# Antibody Fv design against a Gammaproteobacteria acyl carrier protein

Target, acyl carrier protein from a Gammaproteobacteria bacterium: MSQQIEDYIVTHIAERRGIAEGEVDRQADMFENGYIDSLAVFNMILLLEERFGVRLTEQTLVDPSIYTVHGLAATIGRQIAGT

Starting Fv, with heavy (HC) and light (LC) chains each numbered sequentially: VH: DVQLQESGPSLVKPSQTLSLTCSVTGDSIDNDVWSWIRKFPGNRLEYMGFVYSEGRTSYNPSLKSRISITRDTSKNQYYLDLNSVTTEDTATYYCANIDYDYWGQGTLVTVSA VL: DIVLTQSPATLSVTPGNSVSLSCRASQSVGKFLHWYQQKSHESPRLLIKYKKQRESGIPSRFSGSGSGTDFTLSINSVETEDFGMYFCQQFLFFRLTFGGGTKLEIK

This is the structural model for those sequences.
Amino acid sequence: MSQQIEDYIVTHIAERRGIAEGEVDRQADMFENGYIDSLAVFNMILLLEERFGVRLTEQTLVDPSIYTVHGLAATIGRQIAGT
Amino acid sequence: DVQLQESGPSLVKPSQTLSLTCSVTGDSIDNDVWSWIRKFPGNRLEYMGFVYSEGRTSYNPSLKSRISITRDTSKNQYYLDLNSVTTEDTATYYCANIDYDYWGQGTLVTVSA
Amino acid sequence: DIVLTQSPATLSVTPGNSVSLSCRASQSVGKFLHWYQQKSHESPRLLIKYKKQRESGIPSRFSGSGSGTDFTLSINSVETEDFGMYFCQQFLFFRLTFGGGTKLEIK
């Protein structure tokens, strides 16, 4: 489950930045590496909510673990498991 | 090429609702995050909130009971409503997309009897 | 929420000299600290993002440094166009706050 979510996020970043999916470091901070902008991340989160049928709360979104592709995917995976 | 322009009243009476419009040209408001920020006399900046995809919002908790940010994508405009204003809401109001550093020129709104 | 304390409130400098502006956070904000400039009658302008990344078009005399709670904006050889307000802004946990600002003025 988490891997499928990671792959979706990587595809989104790769398309947005015009880079190959293999160039996306899934454990690197997405903001520091220029994969996503500070507030533009909310649009990506909306897409993820729609795709995976989840609602991410403000509490979840303030967790630093969501700063990486891997961490964001794990967070979404836990949300799915809890439903 | 992206331009933001605030419009609305320059004078509002206490207890009324302050309503402002941001008109955006050169980009669609549908795909990004669009914010309101104000500067008080004495140069303090306060982030108020933003609207993003499908009209979802995030607000500064200190304003959450009084603020509403909405949008009209057909007009490429987004709006600020601040209820129950007091003289302490006197400020220059900016619309902005802070990720791309796009700012309006700012509009001074004075709250006075 | 996270309070950003900027010091000094006003900094008077002769053009050509170098200055450092301080921003202290009430808790660690990691790298999520930005610097803005605002000149009289202008909108804010982003200078530095993520504590040290200079925005495109910003002169190299501007630089940022610091740790998770203590941040510095340095201006080497201040020029007359640099006078104005400087704000730090944090963005940890997607909750945005601004510091109170430092006014840079001519001595």
């Amino acid at each position: 489950m988490s891997q499928q979510i990671e792959d979706y996020i990587v595809t989104h970043i790769a398309e947005r930045r015009g880079i190959a999916e293999g160039e996306v470091d899934r454990q690197a901070d997405m903001f520091e590496n220029g994969y996503i902008d500070s507030l533009a991340v909310f649009n990506m989160i909306l897409l993820l909510e729609e795709r995976f049928g989840v609602r991410l709360t403000e509490q979840t979104l303030v967790d630093p673990s969501i700063y990486t592709v891997h961490g964001l995917a794990a967070t979404i995976g836990r949300q799915i498991a809890g439903t | 090429d992206v331009q933001l322009q605030e419009s609305g009243p320059s004078l509002v009476k206490p207890s009324q609702t302050l309503s402002l419009t941001c008109s955006v040209t050169g980009d669609s408001i549908d795909n990004d995050v669009w914010s309101w920020i104000r500067k008080f006399p004495g140069n303090r900046l306060e982030y108020m909130g933003f609207v993003y995809s499908e009209g979802r919002t995030s607000y500064n908790p200190s304003l959450k009971s009084r603020i509403s940010i909405t949008r009209d994508t057909s007009k490429n405009q987004y709006y600020l409503d601040l209820n129950s204003v007091t003289t302490e809401d006197t400020a220059t109001y900016y619309c902005a997309n802070i990720d791309y550093d796009y700012w309006g020129q700012g509009t001074l709104v004075t709250v006075s009897a | 929420d996270i309070v950003l304390t900027q010091s000094p409130a006003t900094l008077s400098v002769t053009p050509g000299n170098s200055v450092s502006l301080s921003c202290r956070a009430s808790q660690s904000v990691g790298k999520f600290l930005h610097w803005y400039q605002q000149k009289s009658h202008e909108s804010p302008r982003l200078l530095i993002k993520y504590k040290k990344q200079r925005e495109s078009g910003i002169p190299s005399r501007f630089s940022g440094s610091g740790s998770g709670t203590d941040f510095t904006l340095s201006i080497n050889s201040v020029e007359t166009e640099d006078f104005g307000m400087y704000f730090c802004q944090q963005f940890l946990f997607f909750r945005l706050t601004f510091g109170g600002g430092t006014k840079l003025e001519i001595k």

Nothing was measured: all structures and effects on binding are model predictions.

## CDR-H3 and CDR-L2

Trial 1 tested HC Tyr100Ile on the starting design, the first template. The tyrosine only grazed target Arg16. In predicted binding, the advantage went to the template. The variant could not be placed reliably on the target, and losing so marginal a contact does not explain the result.

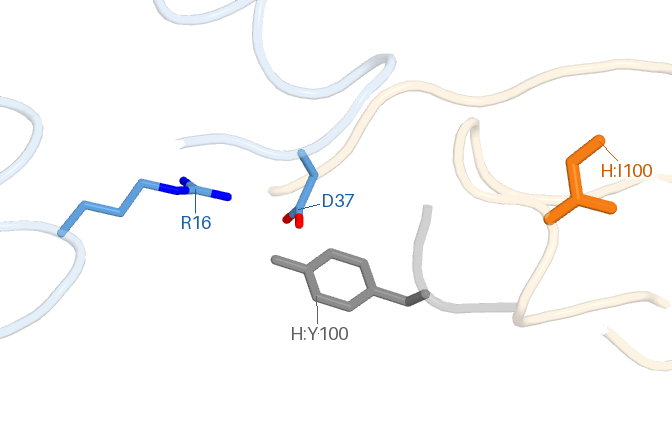
HC Tyr100Ile overlaid on the template's pose near target Arg16 and Asp37, with the old side chain gray, the new one orange and target residues blue. Here and below, any dashes link polar atoms that lie close in one sampled model; some don't hold up in repeat predictions, and the text doesn't count them.

Trial 2 made HC Asp99Leu. The aspartate lay against target Asp37, Ser38 and Leu39 and hydrogen-bonded to the backbone of Ser38, Leu39 and Ala40. With leucine in its place, predicted affinity fell sharply, and no dependable pose emerged. A carboxylate suits the exposed backbone NH groups at the start of a helix, and leucine, unable to accept their hydrogen bonds, probably removed an anchor.

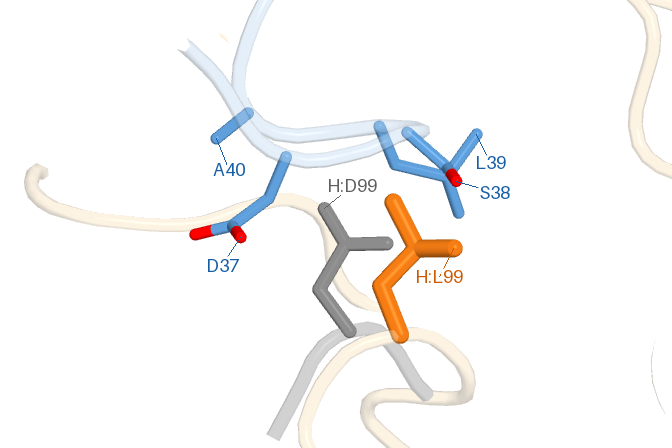
HC Asp99Leu overlaid on the template's pose, with target Asp37, Ser38, Leu39 and Ala40.

Trial 3 introduced LC Tyr50Glu, replacing a residue that rested on target Phe31 and hydrogen-bonded to Ser38. Relative to the template, the modelled interaction became weaker, and the pose was uncertain. Glutamate likely suffered from lacking the ring and from bringing negative charge toward target Glu32 and Asp37.

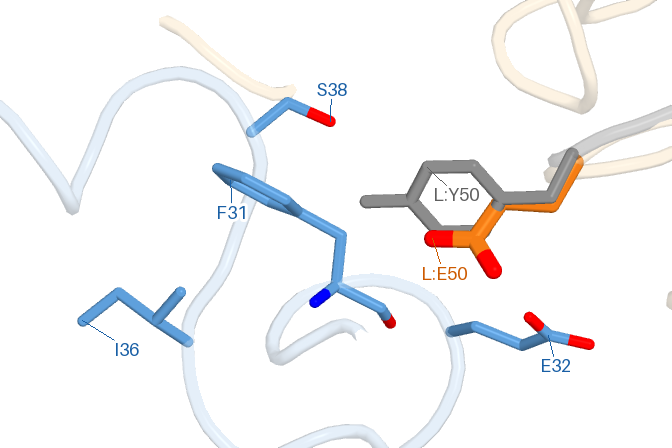
LC Tyr50Glu overlaid on the template's pose, with target Phe31, Glu32, Ile36 and Ser38.

## Around target Leu39 and Asn43

Trial 4 combined HC Phe50Tyr + LC Arg95Phe. HC Phe50 contacted target Leu39 and Phe42, while LC Arg95 formed a salt bridge with target Glu58. The variant was expected to roughly equal the template in binding, and was not adopted. HC Tyr50 retained only Leu39, LC Phe95 had no consistent partner, and HC Ile98 lost Leu39. The salt bridge may have been dispensable, although the two mutations could have offset each other.

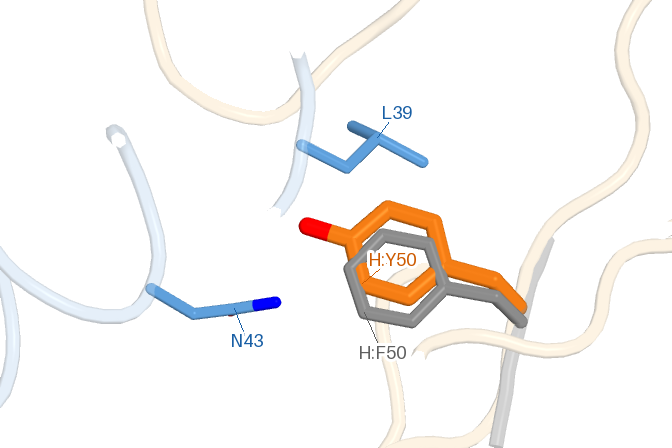
HC Phe50Tyr near target Leu39 and Asn43, with the old binder overlaid on the new pose.

Trial 5 tested HC Val33Thr, at a position touching target Leu39. The mutation was predicted to make the Fv bind better, and the variant became the template. Threonine, similar in shape to valine, kept the Leu39 contact. Its hydroxyl may suit the polar surroundings near target Asn43, but the unchanged packing leaves the gain unexplained.

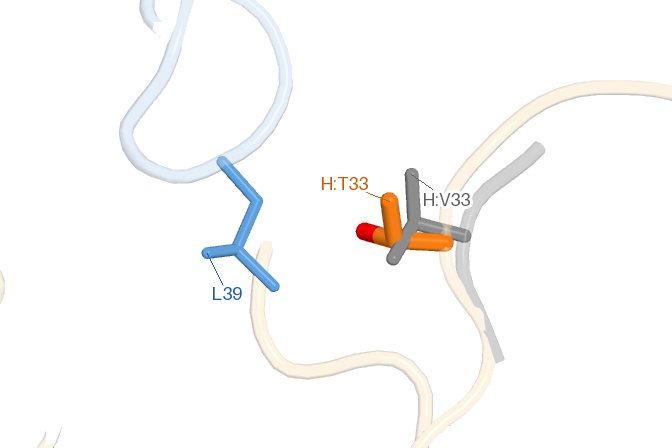
HC Val33Thr beside target Leu39, with the old binder overlaid on the new pose.

Trial 6 paired HC Tyr52Ser + HC Tyr100Arg. Tyr52 leaned on target Asn43, and Tyr100 brushed target Arg16 and Arg17. Against the template, the variant had the advantage in predicted binding, so both mutations were carried forward. Ser52 only just reached Asn43, and Arg100 made no lasting contact. LC Tyr50 traded packing against target Ser38 for a hydrogen bond to it, while HC Ile98 lost target Leu39. The interface may have reseated, but neither mutation could be credited alone.

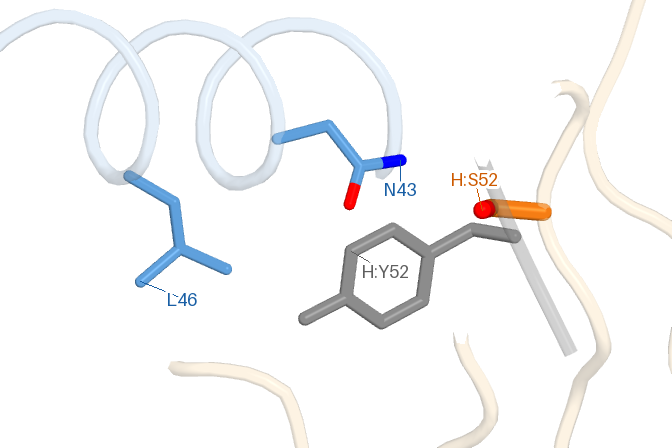
HC Tyr52Ser with target Asn43 and Leu46.

## The light chain facing target Phe31 and Ser38

Trial 7 made LC Gln53Trp, where the glutamine sat against target Glu32. With tryptophan there, computed affinity dropped steeply. The new side chain still touched Glu32 and even hydrogen-bonded to it, so the contacts do not account for the drop. A bulky indole may be awkward at this charged edge.

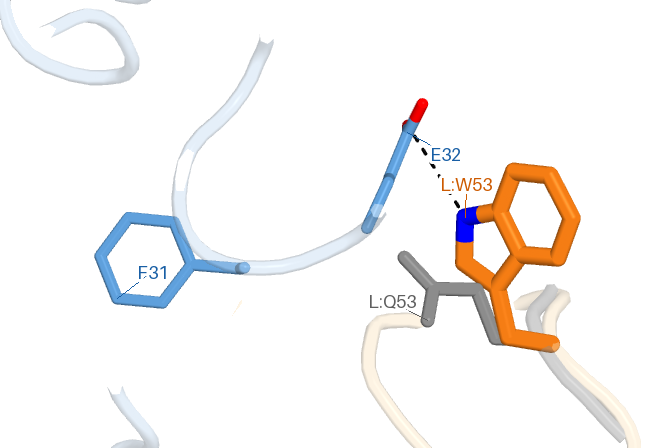
LC Gln53Trp with target Phe31 and Glu32.

Trial 8 introduced LC Phe91Asp, replacing a ring that contacted target Ser38 and Leu39. Relative to the template, the predicted interaction became stronger, and the variant took over as template. Asp91 hydrogen-bonded to Ser38, while HC Phe50 lost touch with target Leu39. Giving the serine hydroxyl a polar partner apparently outweighed the lost nonpolar packing.

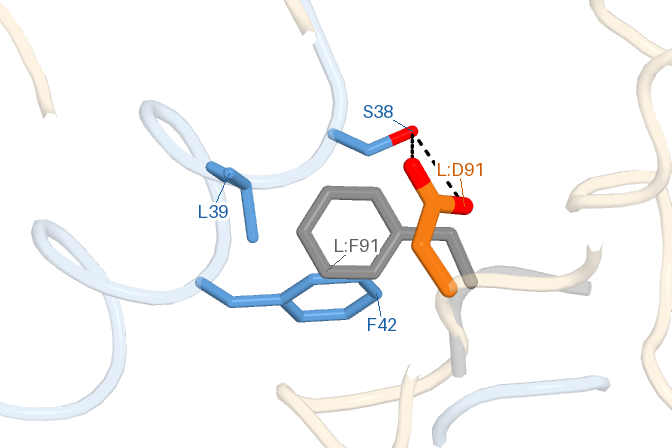
LC Phe91Asp with target Ser38, Leu39 and Phe42.

Trial 9 combined LC Phe32Gly + LC Arg95Gln. Phe32 nestled among target Phe31, Phe42 and Tyr67, and Arg95 was salt-bridged to target Glu58. The variant was expected to fall far short of the template in binding, and it had no trustworthy pose. Glycine probably left a hole in the aromatic cluster. That seems the likelier cause, since trial 4 tolerated losing Arg95, but neither mutation was tested separately.

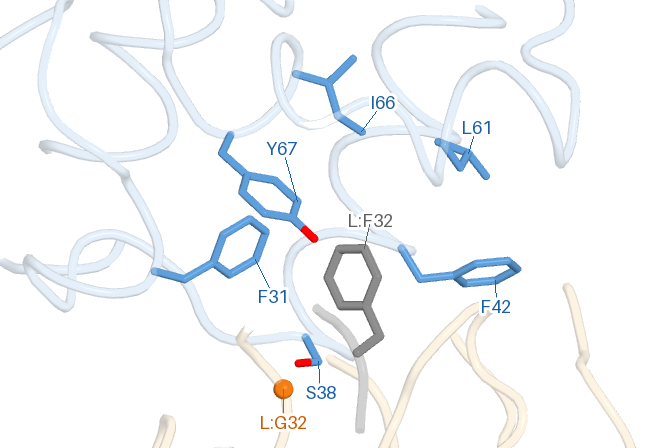
LC Phe32Gly with target Phe31, Ser38, Phe42, Leu61, Ile66 and Tyr67.

Trial 10 tested LC Ser28Val + LC Lys49His. Ser28 skimmed target Val62, and the framework residue Lys49 skimmed target Asp37. The pair was predicted to make the Fv bind much worse. Val28 settled against Val62, while His49 had no stable contact. HC Arg56 also reached target Leu46, and LC Lys31 gained a salt bridge to target Glu32. Losing positive charge near Asp37 may have outweighed these additions, though this trial could not separate the mutations.

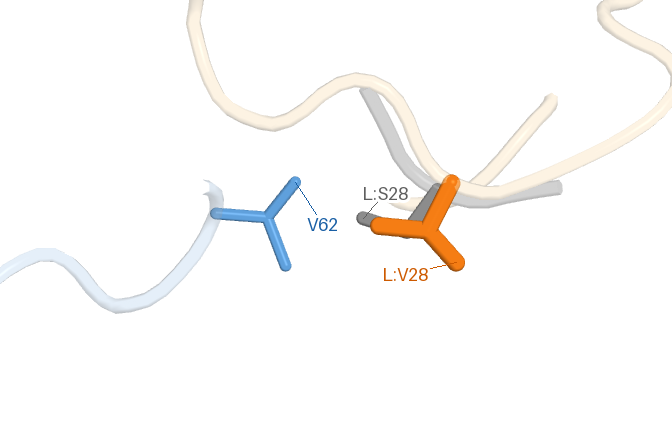
LC Ser28Val with target Val62.

## Along the target helix from Leu39 to Leu47

Trial 11 made LC Phe94Met. The phenylalanine lay across target Leu39, Phe42, Asn43 and Leu46. In modelled binding, the advantage went to the variant, which became the template. Methionine kept these contacts except Leu46. HC Ile98 regained Leu39, and HC Glu54 replaced HC Thr33 as the hydrogen-bond partner of Asn43. A flexible nonpolar side chain may have let the neighboring loops fit the helix better.

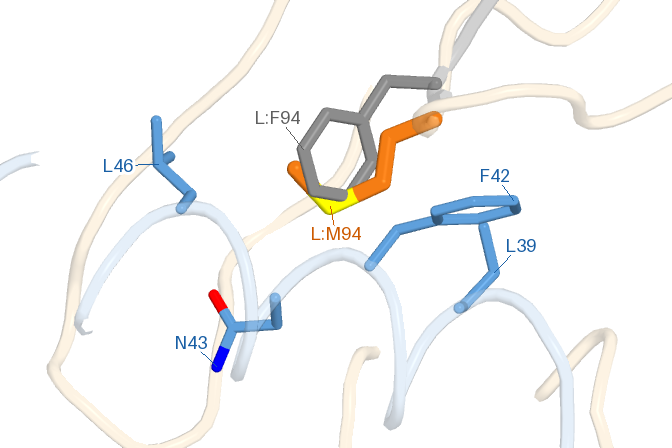
LC Phe94Met with target Leu39, Phe42, Asn43 and Leu46.

Trial 12 introduced HC Arg56Phe, at a residue with only a glancing contact to target Asn43. With phenylalanine there, predicted affinity fell. The ring reached target Leu46 and Leu47, but HC Ile98 lost target Leu39, and HC Asp99 came close to the like-charged target Asp37. The new peripheral packing may have come at the expense of the central fit.

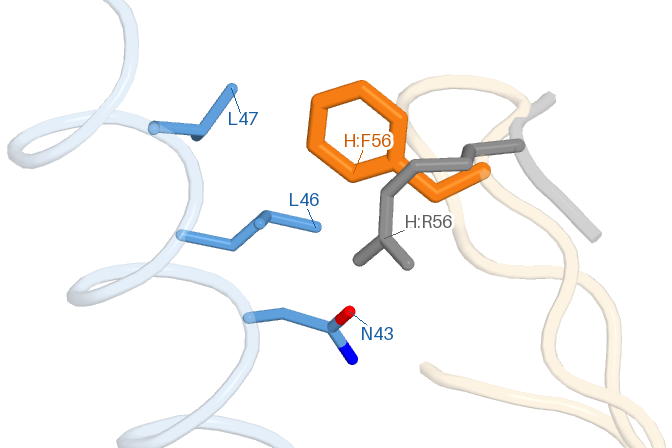
HC Arg56Phe with target Asn43, Leu46 and Leu47.

## The light chain around target Asp37 to Leu39

Trial 13 paired LC Tyr50Gln + LC Leu96Pro. Tyr50 contacted target Phe31 and Ser38 and hydrogen-bonded to Asp37 and the Ser38 backbone, while Leu96 rested on target Leu39. Relative to the template, the computed interaction was weaker. Gln50 kept only Phe31, and Pro96 scarcely reached Leu39. LC Asp91 picked up Leu39, but HC Asp99 approached the negative charge of Asp37. Either mutation could be responsible, though trial 3 also suggested that the tyrosine's ring and hydroxyl are hard to replace.

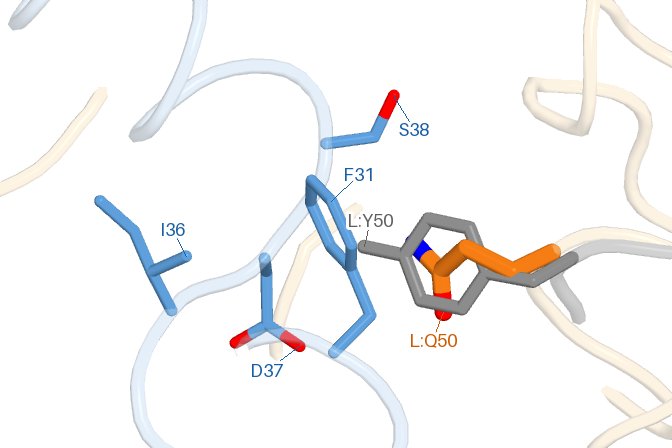
LC Tyr50Gln with target Phe31, Ile36, Asp37 and Ser38.

Trial 14 tested LC Asp91Ile, replacing a hydrogen-bond partner of target Ser38. The variant was expected to fall short of the template in binding. Isoleucine contacted Ser38 and Leu39 without that bond, and LC Phe32 and LC Tyr50 lost their packing against Ser38. HC Thr33 took over target Asn43 from HC Glu54, HC Phe50 regained Leu39, and HC Asp99 bonded to the Ser38 backbone. With both phenylalanine and isoleucine trailing aspartate, this position appears to favor hydrogen bonding over nonpolar bulk.

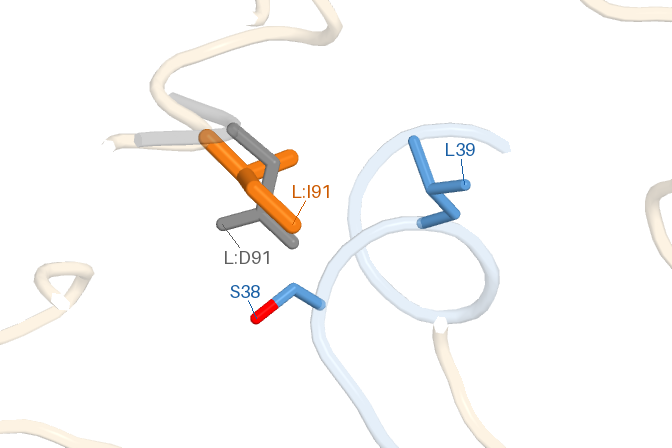
LC Asp91Ile with target Ser38 and Leu39.

Trial 15 made LC Lys49His alone, where the lysine lightly touched target Asp37. The mutation was predicted to make the Fv bind far worse, and no reliable pose was found. It could therefore have been enough to cause the loss in trial 10. Histidine is shorter and mostly neutral, so it may have left the closely spaced target Asp37 and HC Asp99 without a balancing charge.

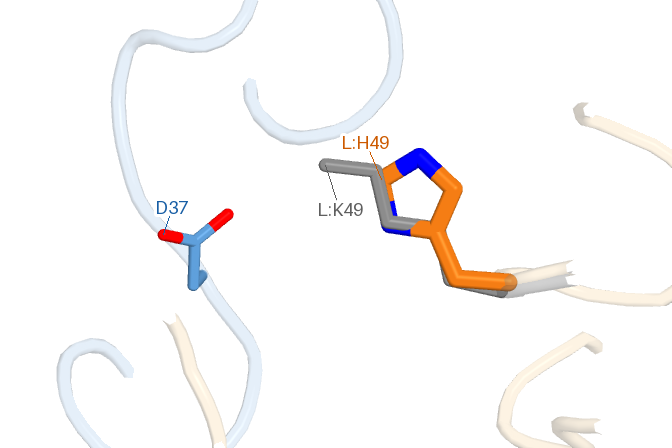
LC Lys49His with target Asp37.

## CDR-L3 and the heavy-chain loops

Trial 16 introduced LC Phe93Leu, at a position against target Phe42 and Leu61. Predicted binding was about a tie, and the template stayed. Leucine kept Leu61 and exchanged Phe42 for target Glu58, while LC Lys31 gained target Phe31 and LC Asp91 gained target Leu39. Nonpolar bulk seemed sufficient here without a ring.

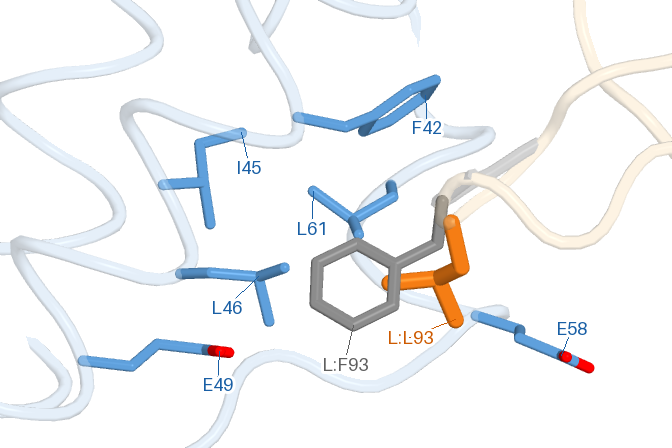
LC Phe93Leu with target Phe42, Ile45, Leu46, Glu49, Glu58 and Leu61.

Trial 17 combined HC Arg56Lys + HC Ile98Met. Arg56 grazed target Asn43, and Ile98 contacted target Leu39. With both mutations in place, predicted affinity held about level, and neither was kept. Lys56 formed a salt bridge with target Glu50, Met98 drew back to a faint contact with Leu39, and LC Asp91 reached Leu39. These conservative changes may have been individually neutral or may have cancelled out.

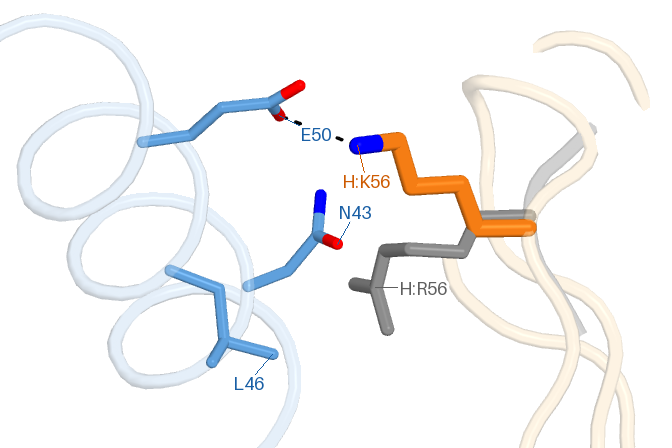
HC Arg56Lys with target Asn43, Leu46 and Glu50.

## The resulting design

The best design came from trial 11 and carried HC Val33Thr + HC Tyr52Ser + HC Tyr100Arg + LC Phe91Asp + LC Phe94Met. It was predicted to bind far better than the starting Fv, and its interface was modelled with confidence.

Final Fv: VH: DVQLQESGPSLVKPSQTLSLTCSVTGDSIDNDTWSWIRKFPGNRLEYMGFVSSEGRTSYNPSLKSRISITRDTSKNQYYLDLNSVTTEDTATYYCANIDRDYWGQGTLVTVSA VL: DIVLTQSPATLSVTPGNSVSLSCRASQSVGKFLHWYQQKSHESPRLLIKYKKQRESGIPSRFSGSGSGTDFTLSINSVETEDFGMYFCQQDLFMRLTFGGGTKLEIK

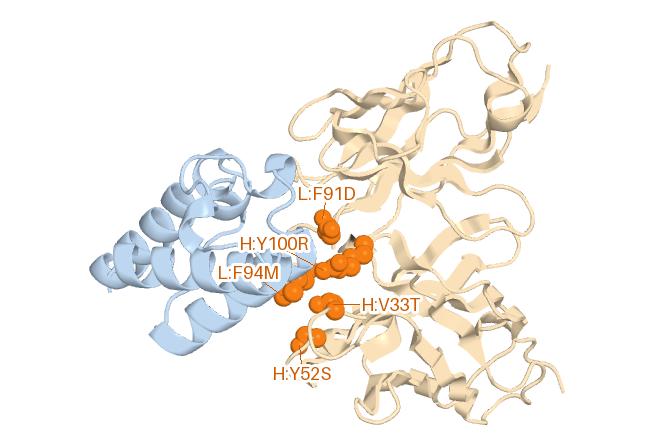
The final complex, with the target pale blue, the binder pale orange and side chains that differ from the start as orange spheres.

## What the target wants from a binder

The predictions favor polar partners at the start of the target helix, from Asp37 to Ala40. HC Asp99 supplied a carboxylate for the backbone, LC Asp91 bonded to Ser38, and LC Tyr50 combined hydrogen bonding with a ring against Phe31. LC Lys49 mattered far more than its light contact suggested, probably through its charge.

Beside this polar center, the predictions favor nonpolar cover. Target Leu39 was surrounded by HC Thr33, HC Ile98, LC Met94 and LC Leu96, with flexible methionine preferred to phenylalanine at LC 94. LC Phe32 filled the target's aromatic cluster of Phe31, Phe42 and Tyr67. LC Leu92 and LC Phe93 covered target Phe42 and Leu61, with leucine also acceptable at LC 93.

The models argue against nonpolar replacements for either aspartate, glutamate at LC 50, histidine at LC 49 and, less certainly, removing the LC Phe32 ring. Large aromatics at LC 53 and HC 56 are also best avoided: both added contacts at the rim yet lowered predicted binding.